# Remodelling a nanobody on the acetylase RimI: a residue-by-residue account

The target is RimI from Arthrobacter, the enzyme that acetylates ribosomal protein S18. The binder is a nanobody. Both chains are numbered sequentially from their first residue, not by an antibody scheme.

Target, RimI: MTFTLRTATPEDAETLPRLHLAAWKESYGHLLPKEFFETREATMDESVERHRKALAGAYQPVLAHDNAGELVGMAFAAPSRDDDAPCSLELQMIYALRRVHGTGVGQALLDAVIGKDEAYLWVLEDNPRAQAFYRRNGFVPDGRRELLPPEWEELPEIRMVRPAVGG

Starting nanobody: QVQLQESGGGLVQPGGSLRLSCTASESSSRILSMGWYRQISGKERELVARIESGSDSTDYSDSVKGRFTITRDNTKNTVYLQMNSLKRGDTAVYYCNAWRIRAFPMYDIWGQGTQVTVSS

Here is the predicted structure of the unmutated complex.
């Protein structure tokens, strides 16, 4: 599978929130009610506008496109401002559509945004595929756990941490 | 879990002013933008004003442009809504919102709301 990576621009505001919704359906569709997804589809125009404004600033994720030019994945990492952060770099988002799993896209995205640096992330407790990917990349749970908001059914997340990868 | 605490609501005469504030309880989150929404009785929640993190970029609904101003104090994790020239139609519950990104979910955090009543 061939894919290309590039940094997002505000012109990606129409496609990026649609990728989010598709990825959430794949990962959380069995855990969240149908209304969750219907509401987000119905309010897509607001989501597009929020993304356009964020993409014009410091939020510039790396995007992955397949050979047909379809957006299939993304990742974003940034310095943490959390008081209790275990390190300074947080992987704040990474995902790829199911049809490109196993192609190396997830690994390429991760490497593009955190390289070999020490980093941490939060991941759904009931997402063994994502956790397996993170474990292969040196992330291990550190014992911290938090709930998502009620609109996300208070699904639990765990924090995972990785030391810098030696050369 | 990050929580938002609003303050500054209350009763005011038409033409008056109020200043709302919203403070994040902890700085343990990556917030992409913050803003204010309102719910007028019998209507759906609507955007009032939004400010992007790390920039001066702001957005206002047409009904409040020129009367309301949103600002951010980055040192206090606080946003303010200065509401001038208030009208009876501005009576609503005002909600602070933060748009957050963490790992995979991208979601909103909402305050409990603060009542603004404009009446003679």
């Amino acid at each position: 599978m061939t894919f290309t990576l590039r940094t997002a621009t505000p012109e990606d505001a129409e496609t990026l929130p649609r990728l989010h919704l598709a990825a959430w359906k794949e990962s959380y569709g069995h855990l969240l009610p149908k209304e969750f997804f219907e509401t987000r589809e119905a309010t897509m125009d607001e989501s597009v506008e929020r993304h356009r404004k964020a993409l014009a600033g410091a939020y510039q994720p790396v995007l992955a496109h397949d050979n047909a030019g379809e957006l299939v994945g993304m990742a974003f990492a940034a310095p943490s401002r959390d008081d209790d952060a275990p390190c300074s770099l947080e992987l704040q988002m990474i995902y790829a559509l199911r049809r490109v799993h196993g192609t190396g896209v997830g690994q390429a995205l991760l490497d593009a945004v955190i390289g070999k640096d020490e980093a941490y992330l939060w991941v759904l407790e009931d997402n063994p595929r994502a956790q397996a990917f993170y474990r292969r990349n040196g992330f291990v749970p550190d014992g911290r756990r938090e709930l998502l908001p009620p609109e996300w059914e208070e699904l639990p997340e765990i924090r995972m941490v990785r030391p810098a990868v030696g050369g | 879990q990050v929580q938002l605490q609003e303050s500054g609501g209350g009763l005011v005469q038409p033409g008056g002013s109020l200043r709302l504030s919203c403070t994040a309880s902890e700085s343990s989150s990556r917030i992409l933008s913050m803003g204010w929404y309102r719910q007028i009785s019998g209507k759906e929640r609507e955007l009032v004003a939004r400010i992007e993190s790390g920039s001066d970029s702001t957005d206002y609904s047409d009904s409040v442009k020129g009367r309301f101003t949103i600002t951010r104090d980055n040192t206090k994790n606080t946003v303010y809504l200065q509401m001038n020239s208030l009208k009876r139609g501005d009576t609503a519950v005002y909600y602070c919102n933060a748009w957050r990104i963490r790992a995979f979910p991208m979601y909103d955090i909402w305050g409990q709301g603060t009542q603004v009543t404009v009446s003679s």

The site poses a mixed chemical problem. Target residues Trp24, Tyr28, Tyr59, Trp122 and Trp152 offer aromatic surface, while acidic Glu46, Glu90, Glu146 and Glu157 lie close to basic Arg50 and Lys53. A binder has to cover the rings and also place each charge opposite its partner. The starting nanobody does this mostly with CDR3: its Phe104 and Pro105 sit among the aromatics, its Arg102 pairs with the target's Glu146 and Glu157, and its Asp108 pairs with the target's Arg50.

Every structure and every outcome below is computed by a structure prediction model; no assay has measured any of this binding.

## Step 1: R30I, E52W, D59Y

In the parent, binder Arg30 (CDR1) packs against the target's Gln92. In CDR2, binder Glu52 and Asp59 both lie against the target's Lys53, and Asp59 forms a salt bridge with it. The edits replace all three charged residues with uncharged ones.

The way I see it, this triple edit is a large predicted loss for binding. The parent stays.

The model finds no definite placement for the variant, so no new contacts can be read. A likely factor is that Lys53 loses its acidic partners, but the three edits are not separated.

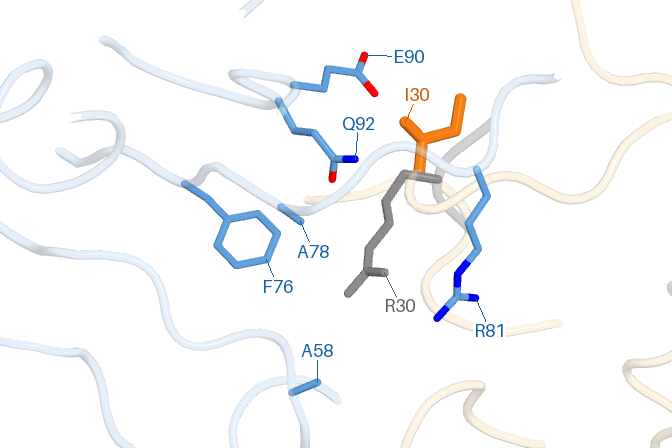
Close-up of R30I laid onto the earlier design's pose, with the old side chain gray, the new one orange, and target residues including Arg81, Glu90 and Gln92 blue. Each close-up shows one of several predicted models, with close polar atoms joined by dashes; the description keeps to bonds found in a majority of the models.

## Step 2: L32I, P105G

Binder Leu32 (CDR1) packs on the target's Tyr59. Binder Pro105 (CDR3) packs on the target's Tyr28, Leu148 and Trp152.

The L32I and P105G substitutions together enhance predicted affinity for the target. This design becomes the new parent.

Ile32 now rests on the target's Ala54, and Gly105 only grazes Trp24 and Trp152. Binder Ile101 gains packing on the target's Phe76. Since Gly105 gives up contact, the contacts do not really explain the gain, and neither edit can claim it alone.

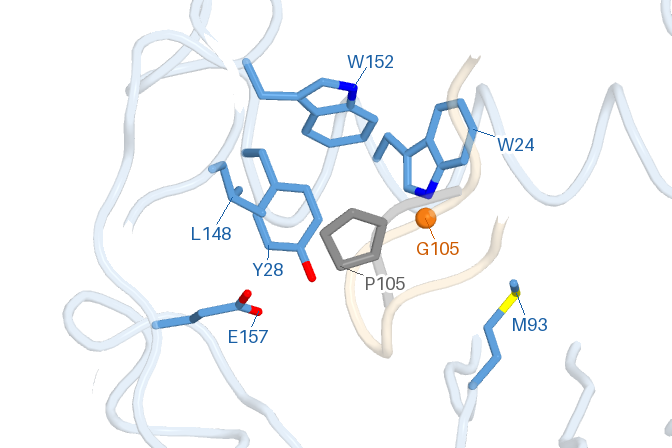
Close-up of P105G, with target residues including Trp24, Tyr28, Leu148 and Trp152.

## Step 3: R30K, D108S

In the new parent, binder Arg30 forms salt bridges with the target's Asp82 and Glu90. Binder Asp108 (CDR3) forms one with the target's Arg50.

Effect on predicted affinity, R30K with D108S: strongly detrimental. The parent stays.

Lys30 keeps both salt bridges, whereas Ser108 has no lasting contact with the target. The uncharged serine cannot pair with Arg50, which probably contributes, though the pair of edits is not resolved.

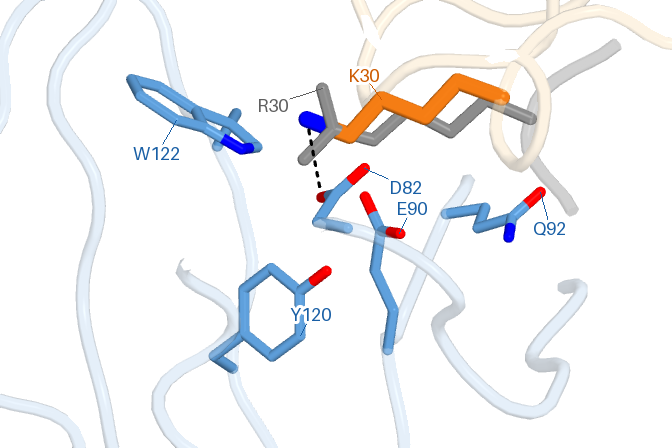
Close-up of R30K, with target residues including Asp82, Glu90 and Gln92.

## Step 4: S29D

Binder Ser29 (CDR1) hydrogen-bonds through its side chain to the backbone of the target's Pro79, and through its own backbone to Gln92.

The way I see it, S29D is a non-event for predicted binding. The parent stays.

Asp29 drops those hydrogen bonds and forms a salt bridge with the target's Arg81. Elsewhere, binder Met106 loses its packing on the target's His20 and Trp24. The new charge pair probably just offsets what is lost.

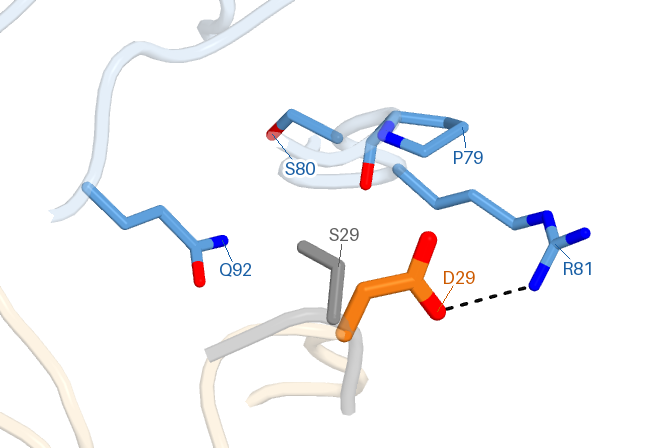
Close-up of S29D, with target residues Pro79, Ser80, Arg81 and Gln92.

## Step 5: S27E, S55N, D108T

Binder Ser27 (CDR1) hydrogen-bonds to the backbone of the target's Arg81 and packs on Arg81 and Asp82. Binder Ser55 (CDR2) only brushes the target's Gly57. Binder Asp108 holds its salt bridge with the target's Arg50.

The S27E, S55N and D108T substitutions together greatly reduce predicted affinity for the target. The parent stays.

The variant has no settled pose, so its contacts are unknown. Threonine, like serine in step 3, has no charge to offer Arg50; that may matter here, but three edits moved at once.

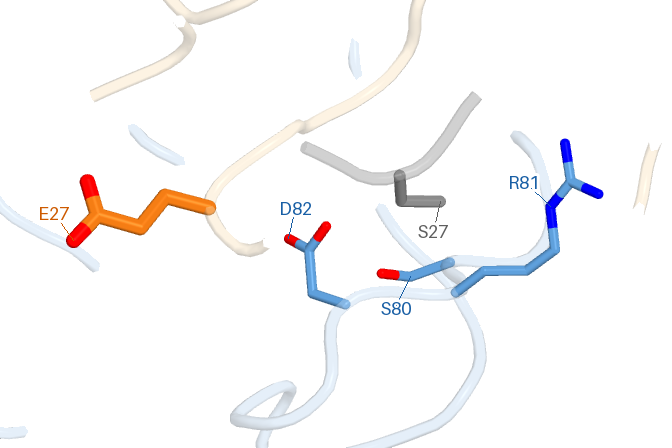
Close-up of S27E laid onto the earlier design's pose, with target residues Ser80, Arg81 and Asp82.

## Step 6: S27I, S29T, Y107F

Binder Ser27 and Ser29 make the contacts described above with the target's Arg81, Asp82, Pro79 and Gln92. Binder Tyr107 (CDR3) packs on the target's Pro149 and Trp152.

Effect on predicted affinity, S27I with S29T and Y107F: detrimental. The parent stays.

Ile27 still packs on Arg81 but loses the hydrogen bond. Thr29 keeps its bond to the Pro79 backbone and touches Arg81. Phe107 packs on Leu148 and Trp152. The polar contact lost at position 27 is one plausible cost among several.

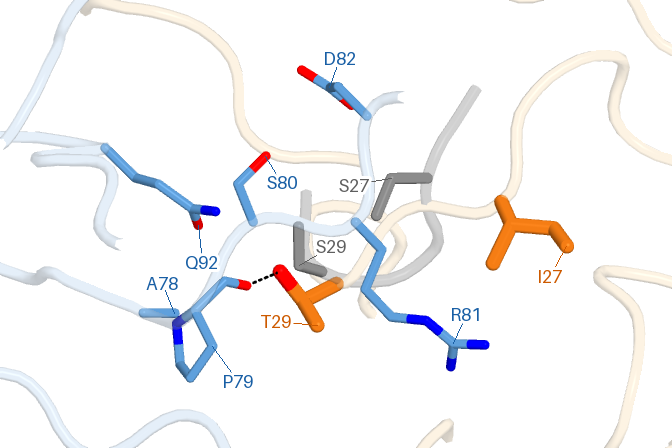
Close-up of S29T and S27I, with target residues including Pro79, Arg81, Asp82 and Gln92.

## Step 7: R50K, S53K

Binder Arg50 (CDR2) packs on the target's own Arg50, despite the like charges. Binder Ser53 (CDR2) has no lasting contact.

The way I see it, R50K with S53K is a large predicted loss for binding. The parent stays.

Lys50 remains near the target's Arg50 without packing on it, so the repulsion probably persists with less to compensate. Lys53 of the binder just reaches the target's Ala58. Binder Asp59 also loses its packing on the target's Lys53.

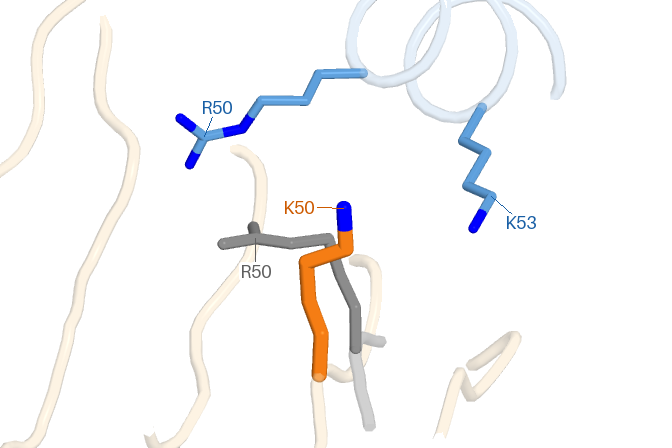
Close-up of R50K, with target residues Arg50 and Lys53.

## Step 8: R30P, G105S, Y107F

Binder Arg30 bridges to the target's Asp82 and Glu90. Binder Gly105 grazes Trp24 and Trp152, and binder Tyr107 packs on Pro149 and Trp152.

The R30P, G105S and Y107F substitutions together greatly reduce predicted affinity for the target. The parent stays.

Pro30 packs only on the target's Gln92, Ser105 packs on Trp152, and Phe107 keeps both of tyrosine's contacts. Proline has no charge to answer Asp82 and Glu90, a likely part of the loss, although the edits are not separated.

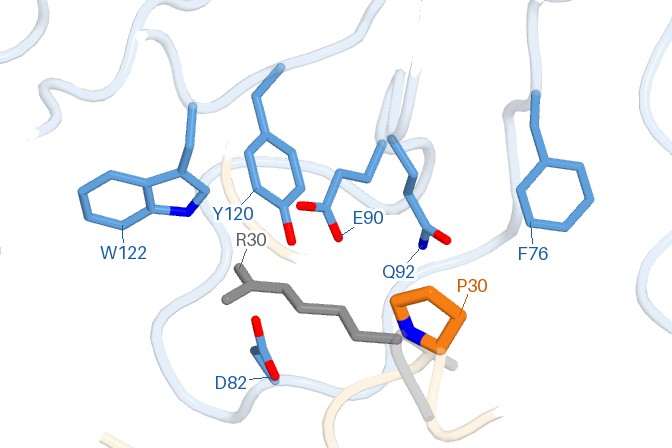
Close-up of R30P, with target residues including Asp82, Glu90 and Gln92.

## Step 9: Y107I

Binder Tyr107 packs on the target's Pro149 and Trp152, at the far end of CDR3.

Effect on predicted affinity, Y107I: beneficial. This design becomes the new parent.

Ile107 packs on the same two residues. Nearby, binder Ala103 picks up a backbone hydrogen bond to the target's Trp24 as Phe104 gives one up. A compact aliphatic side chain may simply suit this hydrophobic patch; the direct contacts, being unchanged, do not prove it.

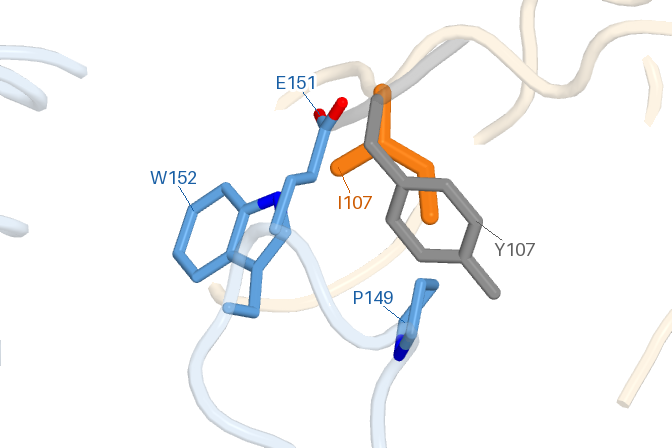
Close-up of Y107I, with target residues Pro149, Glu151 and Trp152.

## Step 10: D59V, D108E

Binder Asp59 packs on the target's Lys53. Binder Asp108 pairs with the target's Arg50.

The way I see it, D59V with D108E is a large predicted loss for binding. The parent stays.

No reliable pose emerges, so the new contacts are unknown. Valine removes the negative charge facing Lys53, a probable cost. Glu108 keeps its charge but is longer, and its share cannot be told.

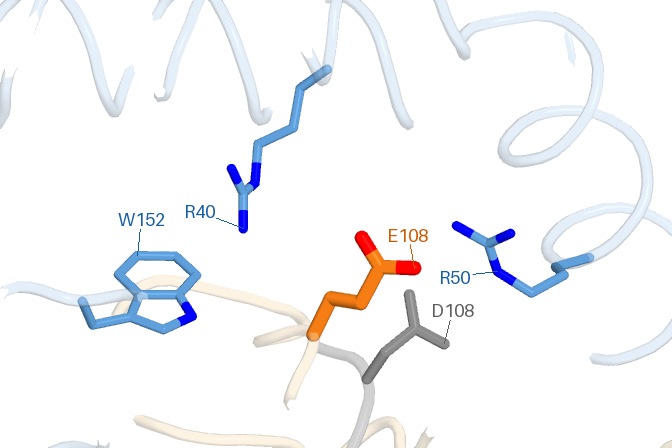
Close-up of D108E, with target residues Arg40, Arg50 and Trp152.

## Step 11: S27N

In the current parent, binder Ser27 makes only light contact with the target's Arg81 and Asp82.

The S27N substitution is predicted to be neutral with respect to affinity for the target. The parent stays.

Asn27 touches the same two residues just as lightly. One small polar side chain replaces another at the rim, which probably explains why little changes.

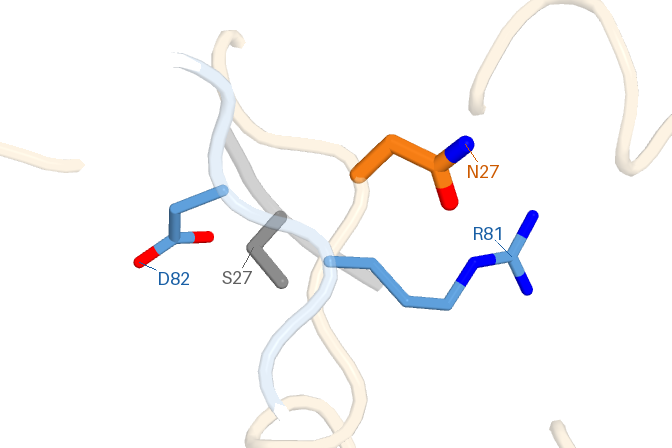
Close-up of S27N, with target residues Arg81 and Asp82.

## Step 12: A103S, M106L

Binder Ala103 (CDR3) packs on the target's Tyr28 and Trp152, with a backbone hydrogen bond to Trp24. Binder Met106 (CDR3) packs on Tyr59.

Effect on predicted affinity, A103S with M106L: strongly detrimental. The parent stays.

Ser103 gains hydrogen bonds to the target's Gln92, Tyr95 and Glu157. Leu106 leaves Tyr59 for Arg50 and His51, and binder Tyr37 loses its hydrogen bond to the target's Glu46. These contacts do not account for so large a drop.

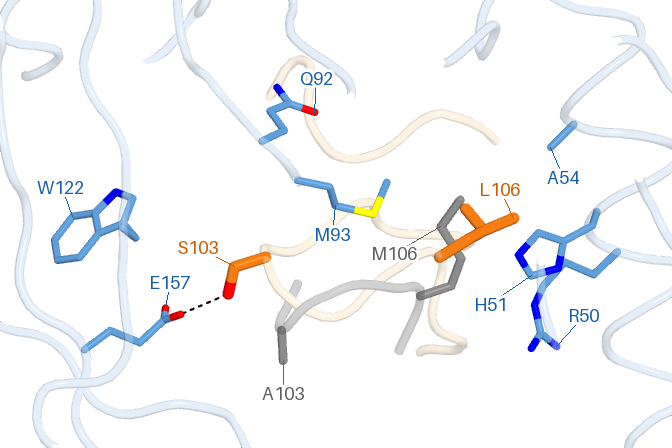
Close-up of A103S and M106L, with target residues including Arg50, His51, Gln92 and Glu157.

## Step 13: I32G, W99F

Binder Ile32 packs on the target's Ala54 and Tyr59. Binder Trp99 (CDR3) packs on Arg50 and His51.

The way I see it, I32G with W99F is a large predicted loss for binding. The parent stays.

The model gives no dependable placement. Both edits shrink hydrophobic side chains, so lost packing is a reasonable suspect, without showing which edit matters more.

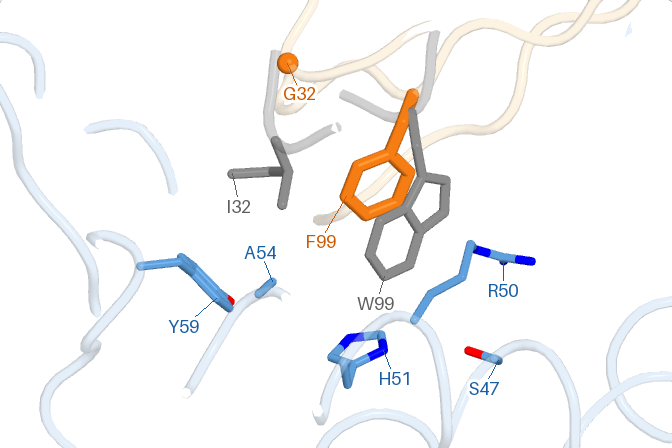
Close-up of W99F and I32G, with target residues including Arg50, His51, Ala54 and Tyr59.

## Step 14: S55T, A103S, F104P

Binder Ser55 has no lasting contact. Binder Ala103 sits by the target's Trp24, Tyr28 and Trp152. Binder Phe104 packs broadly on Ala23, Trp24, Ser27, Tyr28 and Tyr95.

The S55T, A103S and F104P substitutions together enhance predicted affinity for the target. This design becomes the new parent.

Thr55 still touches nothing steadily. Ser103 hydrogen-bonds to Gln92, Glu157 and the Trp122 backbone. Pro104 packs on Tyr28, Leu148 and Trp152, with backbone hydrogen bonds to Trp24 and Tyr95. The added polar contacts probably help offset the lost phenylalanine ring, but credit stays shared.

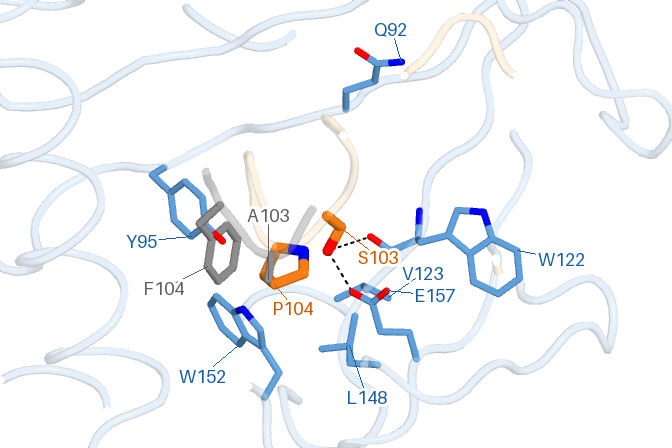
Close-up of F104P and A103S, with target residues including Gln92, Trp122, Trp152 and Glu157.

## Step 15: S28I, I101V, M106F

Binder Ser28 (CDR1) has no steady contact. Binder Ile101 (CDR3) packs on the target's Tyr59, Phe76, Gln92 and Met93, and binder Met106 on His51 and Tyr59.

Effect on predicted affinity, S28I with I101V and M106F: none expected. The parent stays.

Ile28 remains idle and Val101 keeps all four contacts. Phe106 spreads onto His20, Trp24 and Met93 as well, but binder Arg30 loses its salt bridges with Asp82 and Glu90. Wider aromatic packing may be cancelled by the lost charge pairs.

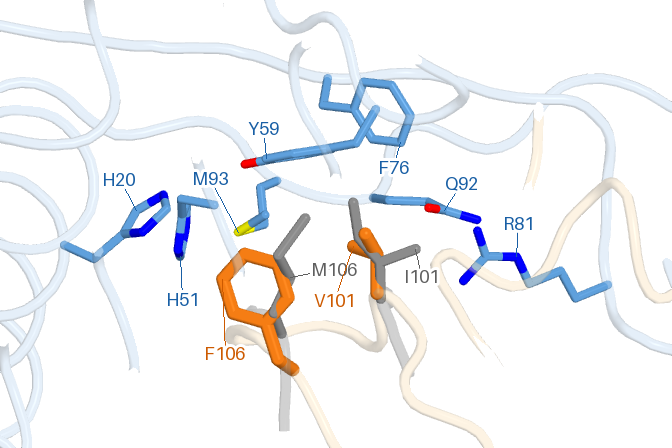
Close-up of M106F and I101V, with target residues including His20, His51, Tyr59 and Met93.

## Step 16: S29T, I101Y, I107Y

Binder Ser29 lightly touches the target's loop from Pro79 to Asp82. Binder Ile101 packs on its four residues, and binder Ile107 on Pro149 and Trp152.

The way I see it, S29T with I101Y and I107Y is a predicted loss for binding. The parent stays.

Thr29 packs on Arg81, and Tyr101 keeps every contact of isoleucine. Tyr107 holds Pro149 but loses Trp152. That fits step 9, where isoleucine is favored over tyrosine at 107, though the other edits may contribute.

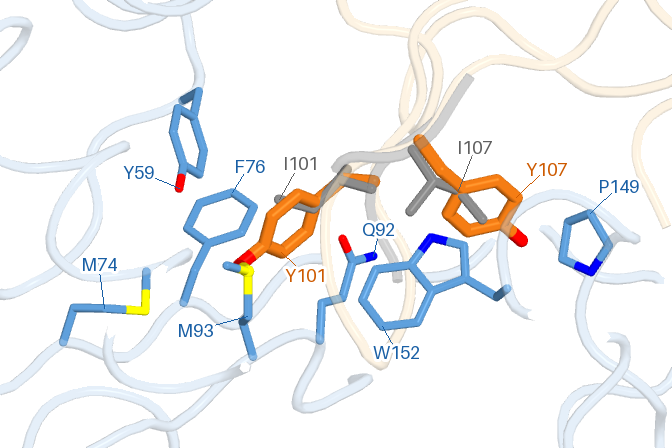
Close-up of I101Y and I107Y, with target residues including Tyr59, Phe76, Pro149 and Trp152.

## Step 17: I32L, I101V

Binder Ile32 now only skims the target's Ala54. Binder Ile101 packs on Tyr59, Phe76, Gln92 and Met93.

The I32L and I101V substitutions together are predicted to be neutral with respect to affinity for the target. The parent stays.

Leu32 packs on Tyr59, while the smaller Val101 lets go of it and keeps the other three. One hydrophobic contact seems to replace another.

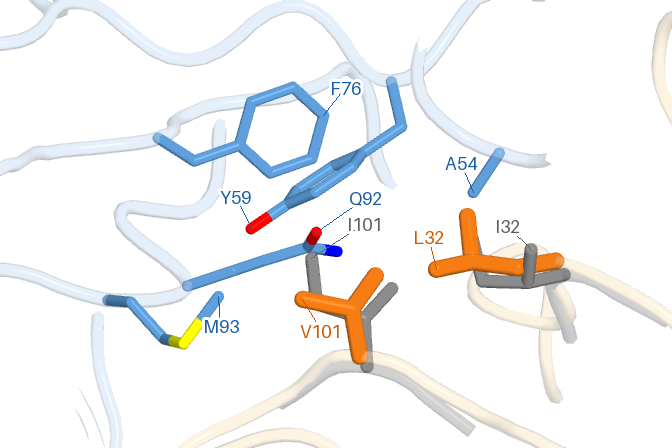
Close-up of I101V and I32L, with target residues including Ala54, Tyr59, Phe76 and Met93.

## Step 18: R50L, R102N

Binder Arg50 packs on the target's Arg50. Binder Arg102 (CDR3) packs on Trp122 and forms salt bridges with Glu146 and Glu157.

Effect on predicted affinity, R50L with R102N: detrimental. The parent stays.

Leu50 barely meets the target's Lys53. Asn102 has only slight contact with Gln92, Met93, Leu148 and Glu157. Asparagine carries no charge to pair with the two glutamates, a likely cost, though R50L is not ruled out.

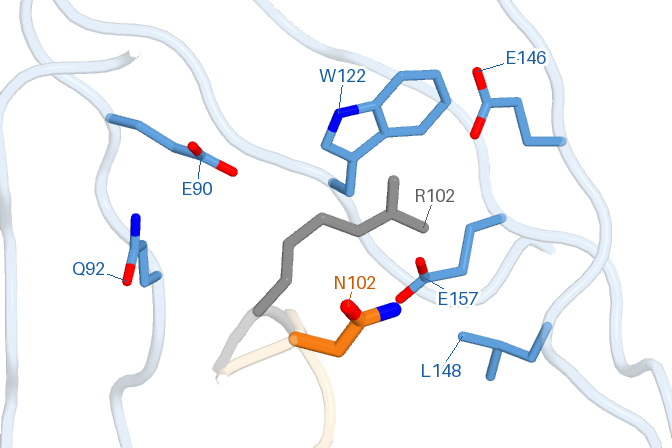
Close-up of R102N, with target residues including Trp122, Glu146 and Glu157.

## The final design

The best design is the parent from step 14. It carries L32I, S55T, A103S, F104P, P105G and Y107I, and its predicted affinity is far better than the start's.

Final nanobody: QVQLQESGGGLVQPGGSLRLSCTASESSSRIISMGWYRQISGKERELVARIESGTDSTDYSDSVKGRFTITRDNTKNTVYLQMNSLKRGDTAVYYCNAWRIRSPGMIDIWGQGTQVTVSS

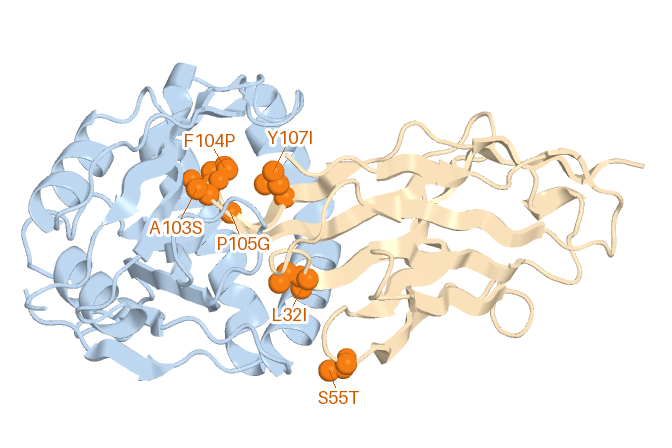
The whole final complex, target pale blue and binder pale orange, with the side chains that differ from the start as orange spheres.

## What this target wants from a binder

The predictions favor a CDR3 that mixes charge with compact hydrophobic groups. At binder position 102, keep arginine for the target's Glu146 and Glu157. At 108, keep aspartate opposite the target's Arg50: serine, threonine and glutamate all appear in much weaker designs, always with other edits. At 107, isoleucine is the best-supported choice, since Y107I gains on its own.

Serine at 103 and proline at 104 work well together, but serine also appears in a failed pair with M106L, so its value depends on context. Glycine at 105 belongs to a better design, without separate proof. Position 101 tolerates isoleucine or valine. Position 32 accepts isoleucine or leucine; glycine is a risk there, as is phenylalanine in place of Trp99.

Around the edge, the predictions favor arginine at 30 facing Asp82 and Glu90, arginine at 50, and an acidic residue at 59 facing Lys53. Replacements at these positions never improve a design, though each is tried alongside others. Positions 27 and 29 are more forgiving: S27N and S29D, each tested alone, change little. The main thing to avoid is stripping charge from residues that face an opposite charge on the target.